The target is a PH domain-containing protein from Propionibacteriales.

Target sequence: MFSVRRREYTASELSRLGDIVGQRPARLAAHVSNGPWYGFNGIQALVLTNEAVYRVQQGWALLPDRVIDKYLLSDISEPRWTSSRAGRTGRISFNVASARHSYASKWQEAADLALALERIVSAS

Starting minibinder sequence: RFSREGFAAFLAAAKRILKARNPARYEPAKNFLDFNLDLFEDADDEEERERVAEGLIRFFRANGLTDLEELFERFRRSA

Here is the predicted structure of the unmutated complex.
Amino acid sequence: MFSVRRREYTASELSRLGDIVGQRPARLAAHVSNGPWYGFNGIQALVLTNEAVYRVQQGWALLPDRVIDKYLLSDISEPRWTSSRAGRTGRISFNVASARHSYASKWQEAADLALALERIVSAS
Amino acid sequence: RFSREGFAAFLAAAKRILKARNPARYEPAKNFLDFNLDLFEDADDEEERERVAEGLIRFFRANGLTDLEELFERFRRSA
């Protein structure tokens, strides 16, 4: 059966993510999961704003919308992305200070986010 | 265990239930299920596919979505 996979967040989806992070303009976002159980931790995204990358949870039923982590852009270095061999998923990773963070993602969203972060890091 | 086609069919049915139950939150839930299908289809081996499926059922349980848990088990058993 045909399965349509979303490659990018729409403007309205980005607006909703921006609301979660305190009504900041969400420039880009990437669907993410972490840990060995993938979707167990719910509907998560990395959200790029003018000051930080936020990891957010979008609520469903009993779980609330919330900010899980905030990574200041000034603390981010060495953004990288990879694609899976099958080419649907990938990973986004970056240092926050001395710690490396890595998330499974959709590869196009991971690539777009890593490239945006690379421009920001190289301009600072 | 799910076949690729069985998992995709289960997710299509789950989307219809999610849309009916919470239309306001359907879009992020739909995108999340689509992401989980991508992870399942991209998995390197059966163990990884099992982890994707198990993560999803644990998510349904945590959100009180018992009808989706039951649907999941029904599709799993029919494989």

All structures and binding changes described here were computed, not measured.

The first round changed the binder's Asp42 to Asn, in helix 2. The aspartate had hydrogen-bonded to Ser84, Thr89 and the backbone of a target loop, and formed a salt bridge with that loop's Arg88. The swap was predicted to weaken binding greatly, and the binder could no longer be placed reliably. Since asparagine is nearly the same size, the missing negative charge was the likely cause.

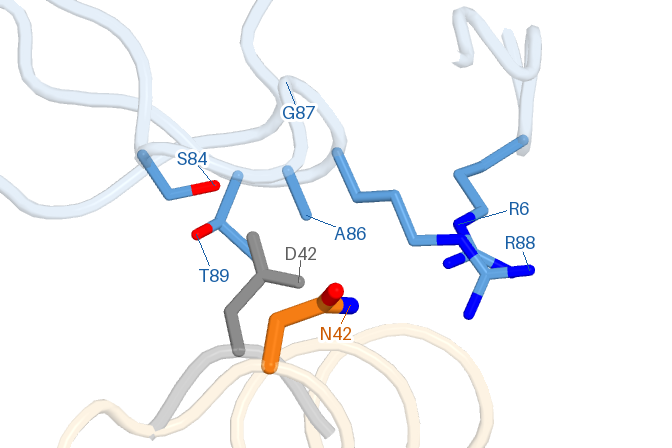
Asp42 to Asn, with the old side chain gray, the new one orange, and target residues including Ser84, Arg88 and Thr89 blue. Dashes in these pictures mark polar contacts in a single prediction; the description keeps to bonds found in a majority of the models.

The starting design remained the parent sequence for Leu39 to Tyr, at a helix 2 position resting against the target's Tyr38 and Thr89. This variant ranked far worse. The tyrosine reached the target's Ala104 and hydrogen-bonded to the backbone of Gly90 and Ser105, but left Tyr38, while the binder's Glu48 and Arg51 lost hydrogen bonds. The larger ring probably displaced the surrounding interface.

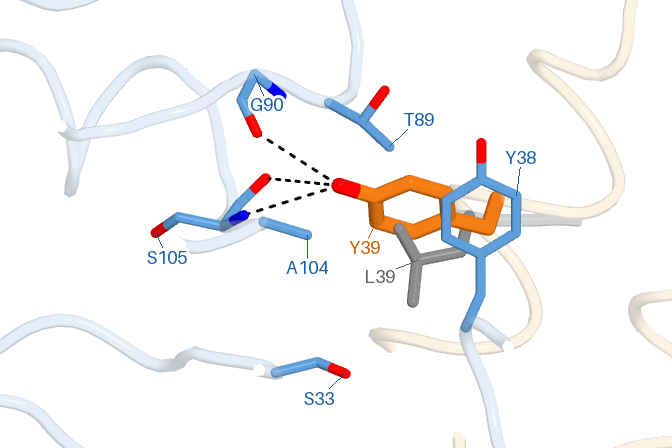
Leu39 to Tyr, with target Tyr38, Thr89, Gly90, Ala104 and Ser105.

Asn22 to Leu altered a binder loop residue that lay against the target's Trp60. It came out far behind in the prediction. The leucine found no lasting contact, the binder shifted, and its Leu18 and Arg25 also came off Trp60. The asparagine may have supported the loop shape that held these residues around the tryptophan.

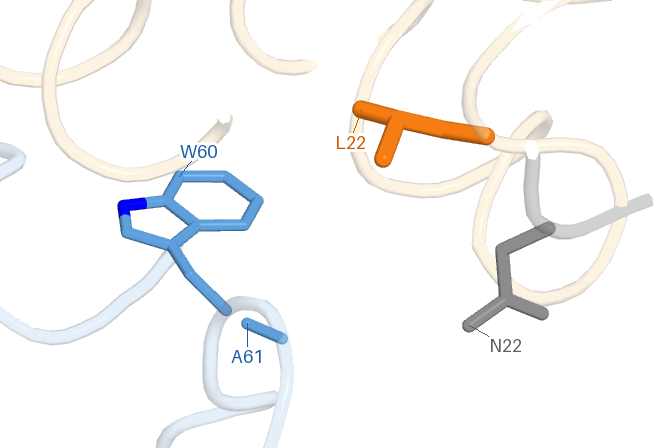
Asn22 to Leu, beside target Trp60 and Ala61.

Next came Phe35 to Glu in the binder's helix 2, where the ring had covered the target's His31, Val32, Ser105 and Lys106. The variant underperformed severely in silico. No dependable pose emerged, plausibly because a charged group was costly to bury and could not replace the ring's broad packing surface.

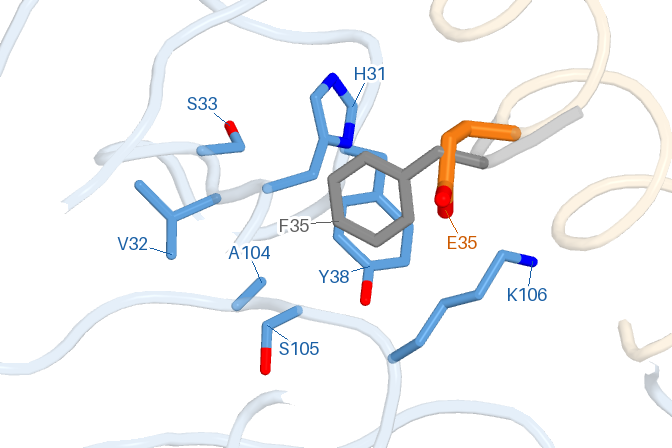
Phe35 to Glu, with target His31, Val32, Ser105 and Lys106.

The binder's Arg25, early in helix 2, leaned on the target's Trp60 and formed a salt bridge with Asp65. Swapping Arg25 to Ser ranked worse than the parent sequence. Serine only grazed Trp60 and could not pair with Asp65, losses that apparently outweighed new packing by the binder's Phe59.

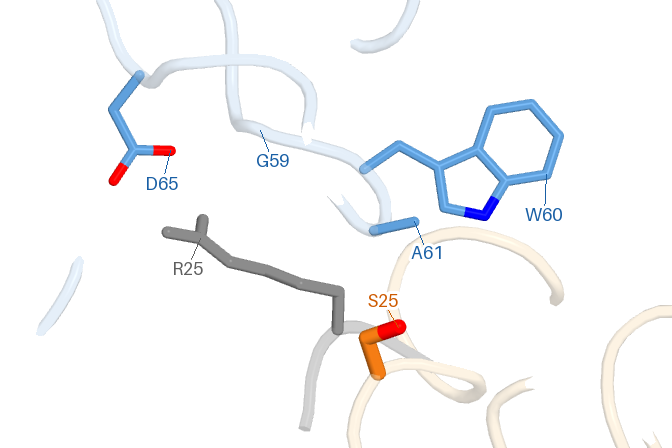
Arg25 to Ser, near target Trp60 and Asp65.

In the binder's helix 3, Phe59 to Thr replaced a ring seated on the target's Gly42, Ile43 and Leu63. Predicted binding weakened sharply. Threonine retained only Gly42, and the binder's Asn22 and Arg25 lost their hold on the target's Trp60. A small, polar side chain probably left this hydrophobic patch underfilled.

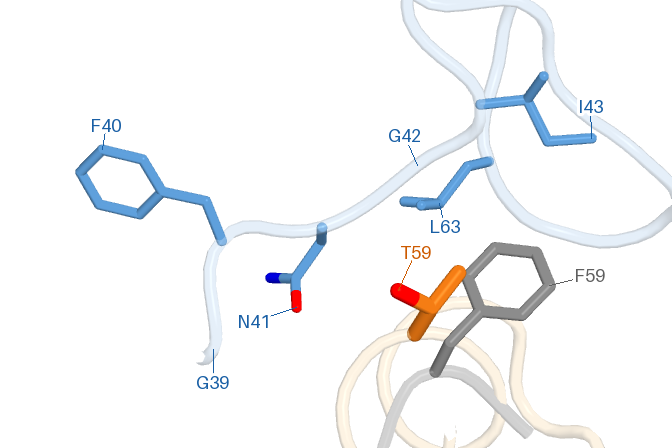
Phe59 to Thr, with target Gly42, Ile43 and Leu63.

Phe35 to Val put a branched hydrophobic residue where the binder met the target's His31, Val32, Ser105 and Lys106. It came out behind the parent sequence in the prediction. Valine touched only Lys106, suggesting that hydrophobicity without the ring's reach was not enough to span this surface.

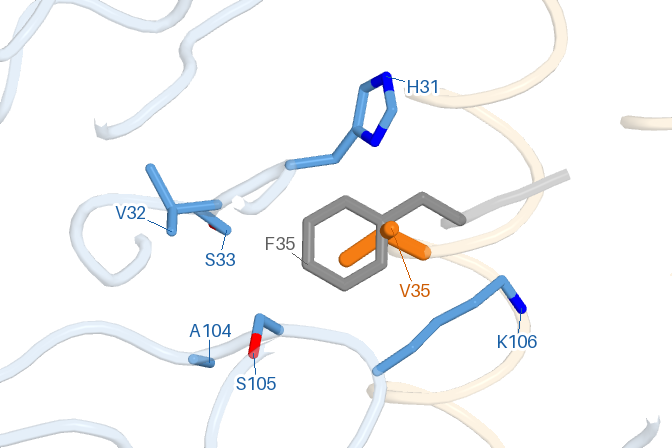
Phe35 to Val, with target His31, Val32, Ser105 and Lys106.

The following round swapped Asp42 to Glu, lengthening the binder side chain that engaged the target's Ser84, Arg88 and Thr89. The ranking hardly moved, and the swap was not kept. Glutamate preserved the hydrogen bonds and the Arg88 salt bridge, so the loop seemed to depend more on a carboxylate than on its exact reach.

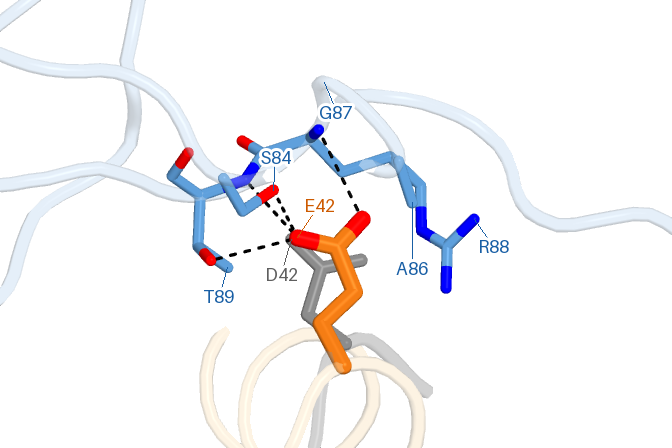
Asp42 to Glu, against target Ser84, Arg88 and Thr89.

Asp38 to Glu extended a binder residue in helix 2 that formed a salt bridge with the target's Arg5 and touched Arg88. It ranked about level with the parent sequence, which stayed in place. The glutamate kept the Arg88 contact but lost the Arg5 pairing, which apparently contributed little in this setting.

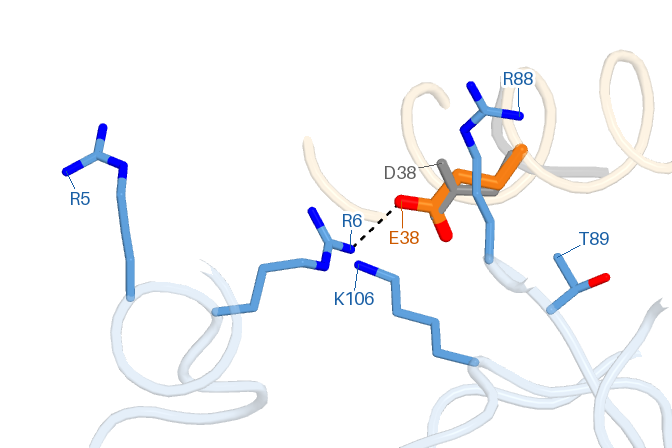
Asp38 to Glu, among target Arg5, Arg88 and Lys106.

Phe59 to Ile placed an aliphatic side chain at the binder's contact with the target's Gly42, Ile43 and Leu63. The result ranked far worse. Isoleucine touched the target's Phe40 and Gly42 but missed Ile43 and Leu63, and the binder's Phe32 lost packing too. Together with the threonine result, this pointed to a need for the ring's size and flat shape.

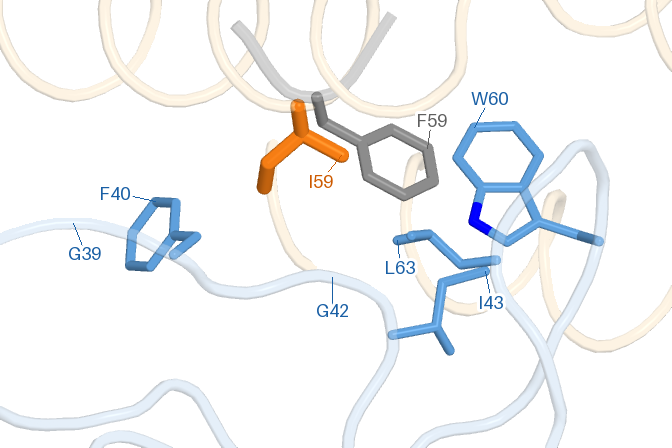
Phe59 to Ile, with target Phe40, Gly42, Ile43 and Leu63.

Arg25 to Leu revisited the binder residue that met the target's Trp60 and Asp65. The swap was predicted to weaken binding. Leucine still lay against Trp60 but, like serine, offered nothing to Asp65, making the lost salt bridge the likeliest shared explanation.

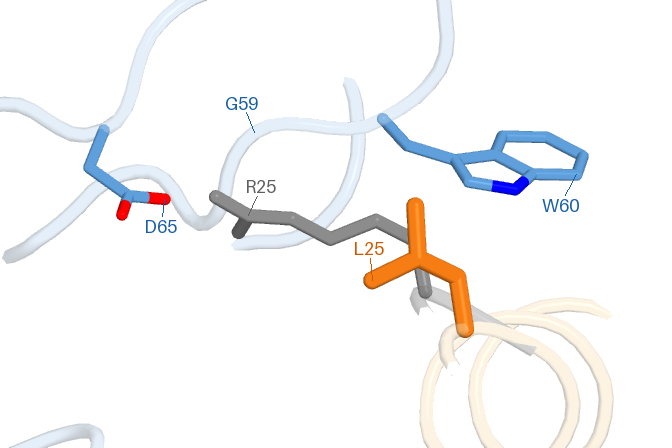
Arg25 to Leu, near target Gly59, Trp60 and Asp65.

Leu39 to Phe changed the binder's contact with the target's Tyr38 and Thr89. It underperformed in silico. The ring kept both partners and added the target's Ala104 and Ser105, yet the binder's Asp42 lost packing against target Ser84, and its Arg51 lost a hydrogen bond to target Pro36. Tyrosine had caused those losses too, suggesting that extra bulk here disturbed other contacts.

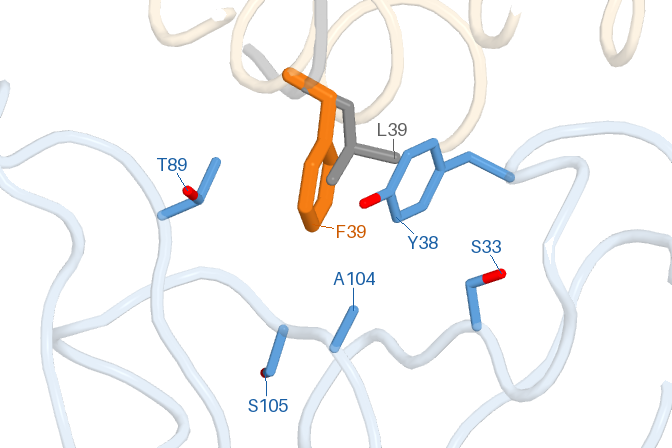
Leu39 to Phe, with target Tyr38, Thr89, Ala104 and Ser105.

Ala62 to Lys lengthened a residue in the binder's helix 3 that had only brushed the target's Leu62. The variant came out ahead in the prediction and became the parent sequence. The lysine settled against the target's Phe40, as did the binder's Phe59. Its long hydrocarbon stem probably covered aromatic surface that alanine could not reach.

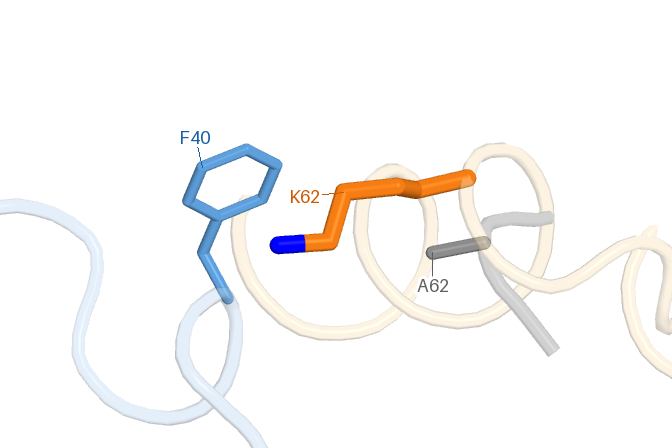
Ala62 to Lys, beside target Phe40.

With Lys62 carried forward, Asp42 to Gln replaced the binder carboxylate held by the target's Ser84, Arg88 and Thr89. It ranked far worse, and its placement on the target was uncertain. Both neutral amides had now fared poorly where glutamate was tolerated, reinforcing the inference that this site needed a negative charge.

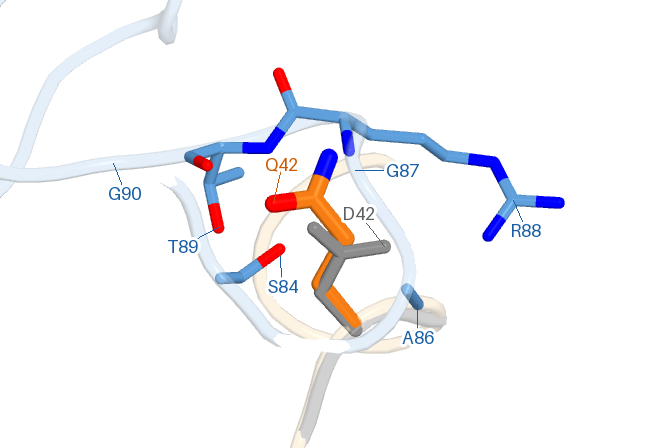
Asp42 to Gln, overlaid on the earlier design's pose, with target Ser84, Arg88 and Thr89.

Phe32 to Tyr added a hydroxyl to a ring in the binder's helix 2 that sat against the target's Gly39, Gly42, Ile43 and Trp60. Modelled binding weakened. Tyrosine hydrogen-bonded to the Gly39 backbone but lost Trp60, and the binder's Phe59 came off the target's Phe40. The new bond may not have repaid the cost of burying a polar group and disturbing the packing.

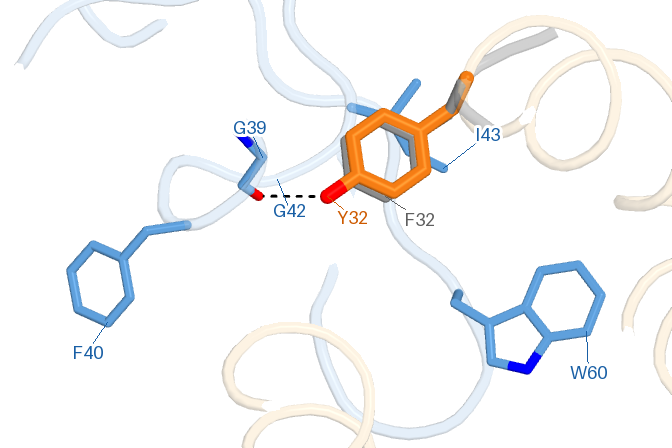
Phe32 to Tyr, with target Gly39, Gly42, Ile43 and Trp60.

Asp38 to Glu was then tried in the Lys62 binder, where the aspartate still paired with the target's Arg5 and touched Arg88. This time it ranked worse. Glutamate gave up both partners for a salt bridge with the target's Lys106. Losing Arg88 as well might explain the difference from the earlier round, though the contacts did not show why the side chain moved.

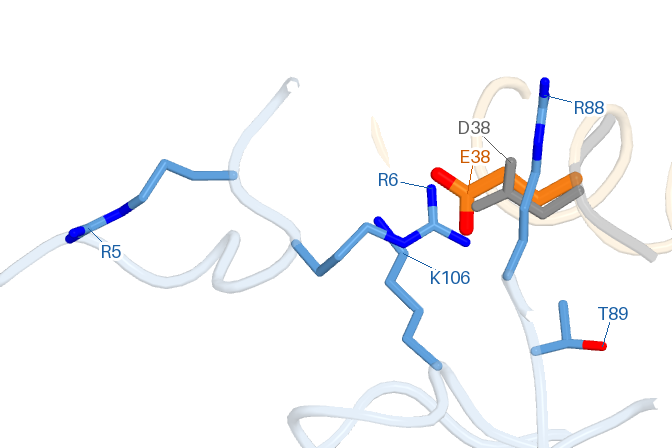
Asp38 to Glu, among target Arg5, Arg88 and Lys106.

Asn63 to Glu changed a residue in the binder's helix 3 that, in the parent sequence, touched only the target's Leu63. The variant outperformed its parent in silico and was kept. The glutamate hydrogen-bonded to the backbone of the target's Trp60, Ala61, Leu62 and Leu63 and packed along that loop. Its carboxylate likely suited a cradle of backbone NH groups, which can hold a negative charge even among hydrophobic side chains.

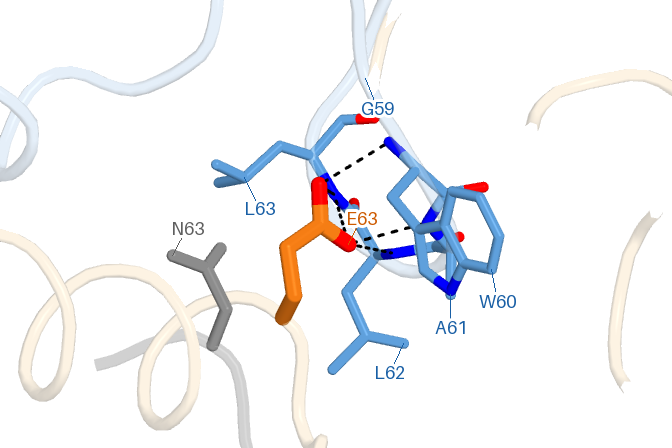
Asn63 to Glu, with target Trp60, Ala61, Leu62 and Leu63.

The best design overall carried Ala62 to Lys and Asn63 to Glu. It ranked better than the start and had a confidently predicted interface.

Final sequence: RFSREGFAAFLAAAKRILKARNPARYEPAKNFLDFNLDLFEDADDEEERERVAEGLIRFFRKEGLTDLEELFERFRRSA

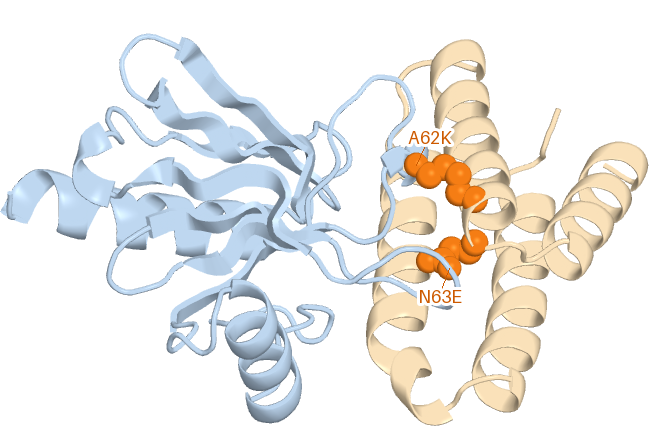
The whole final complex, with the target pale blue, the binder pale orange, and the changed side chains, Lys62 and Glu63, as orange spheres.

The predictions favored a binder that offered carboxylates to two target loops: Asp or Glu at binder position 42 for the loop around Arg88, and Glu at position 63 for the backbone from Trp60 to Leu63. Between these, they favored phenylalanine at binder positions 32 and 59, over the target's Gly42 and Ile43, and at position 35, across the target's His31 and Lys106. The binder's Leu39 suited the space beside target Tyr38, and its Lys62 supplied the reach to target Phe40. Around the target's Trp60, the preferred binder residues were Asn22 and Arg25, the latter also pairing with target Asp65.

The binder swaps to avoid, by the same predictions, were neutral amides at 42, smaller or charged replacements for the ring at 35, short branched residues at 59, aromatic bulk at 39, a hydroxyl on the ring at 32, leucine at 22 and uncharged residues at 25. Lengthening Asp38 was neutral at best. New contacts tended to help when they extended the interface and left these established ones in place.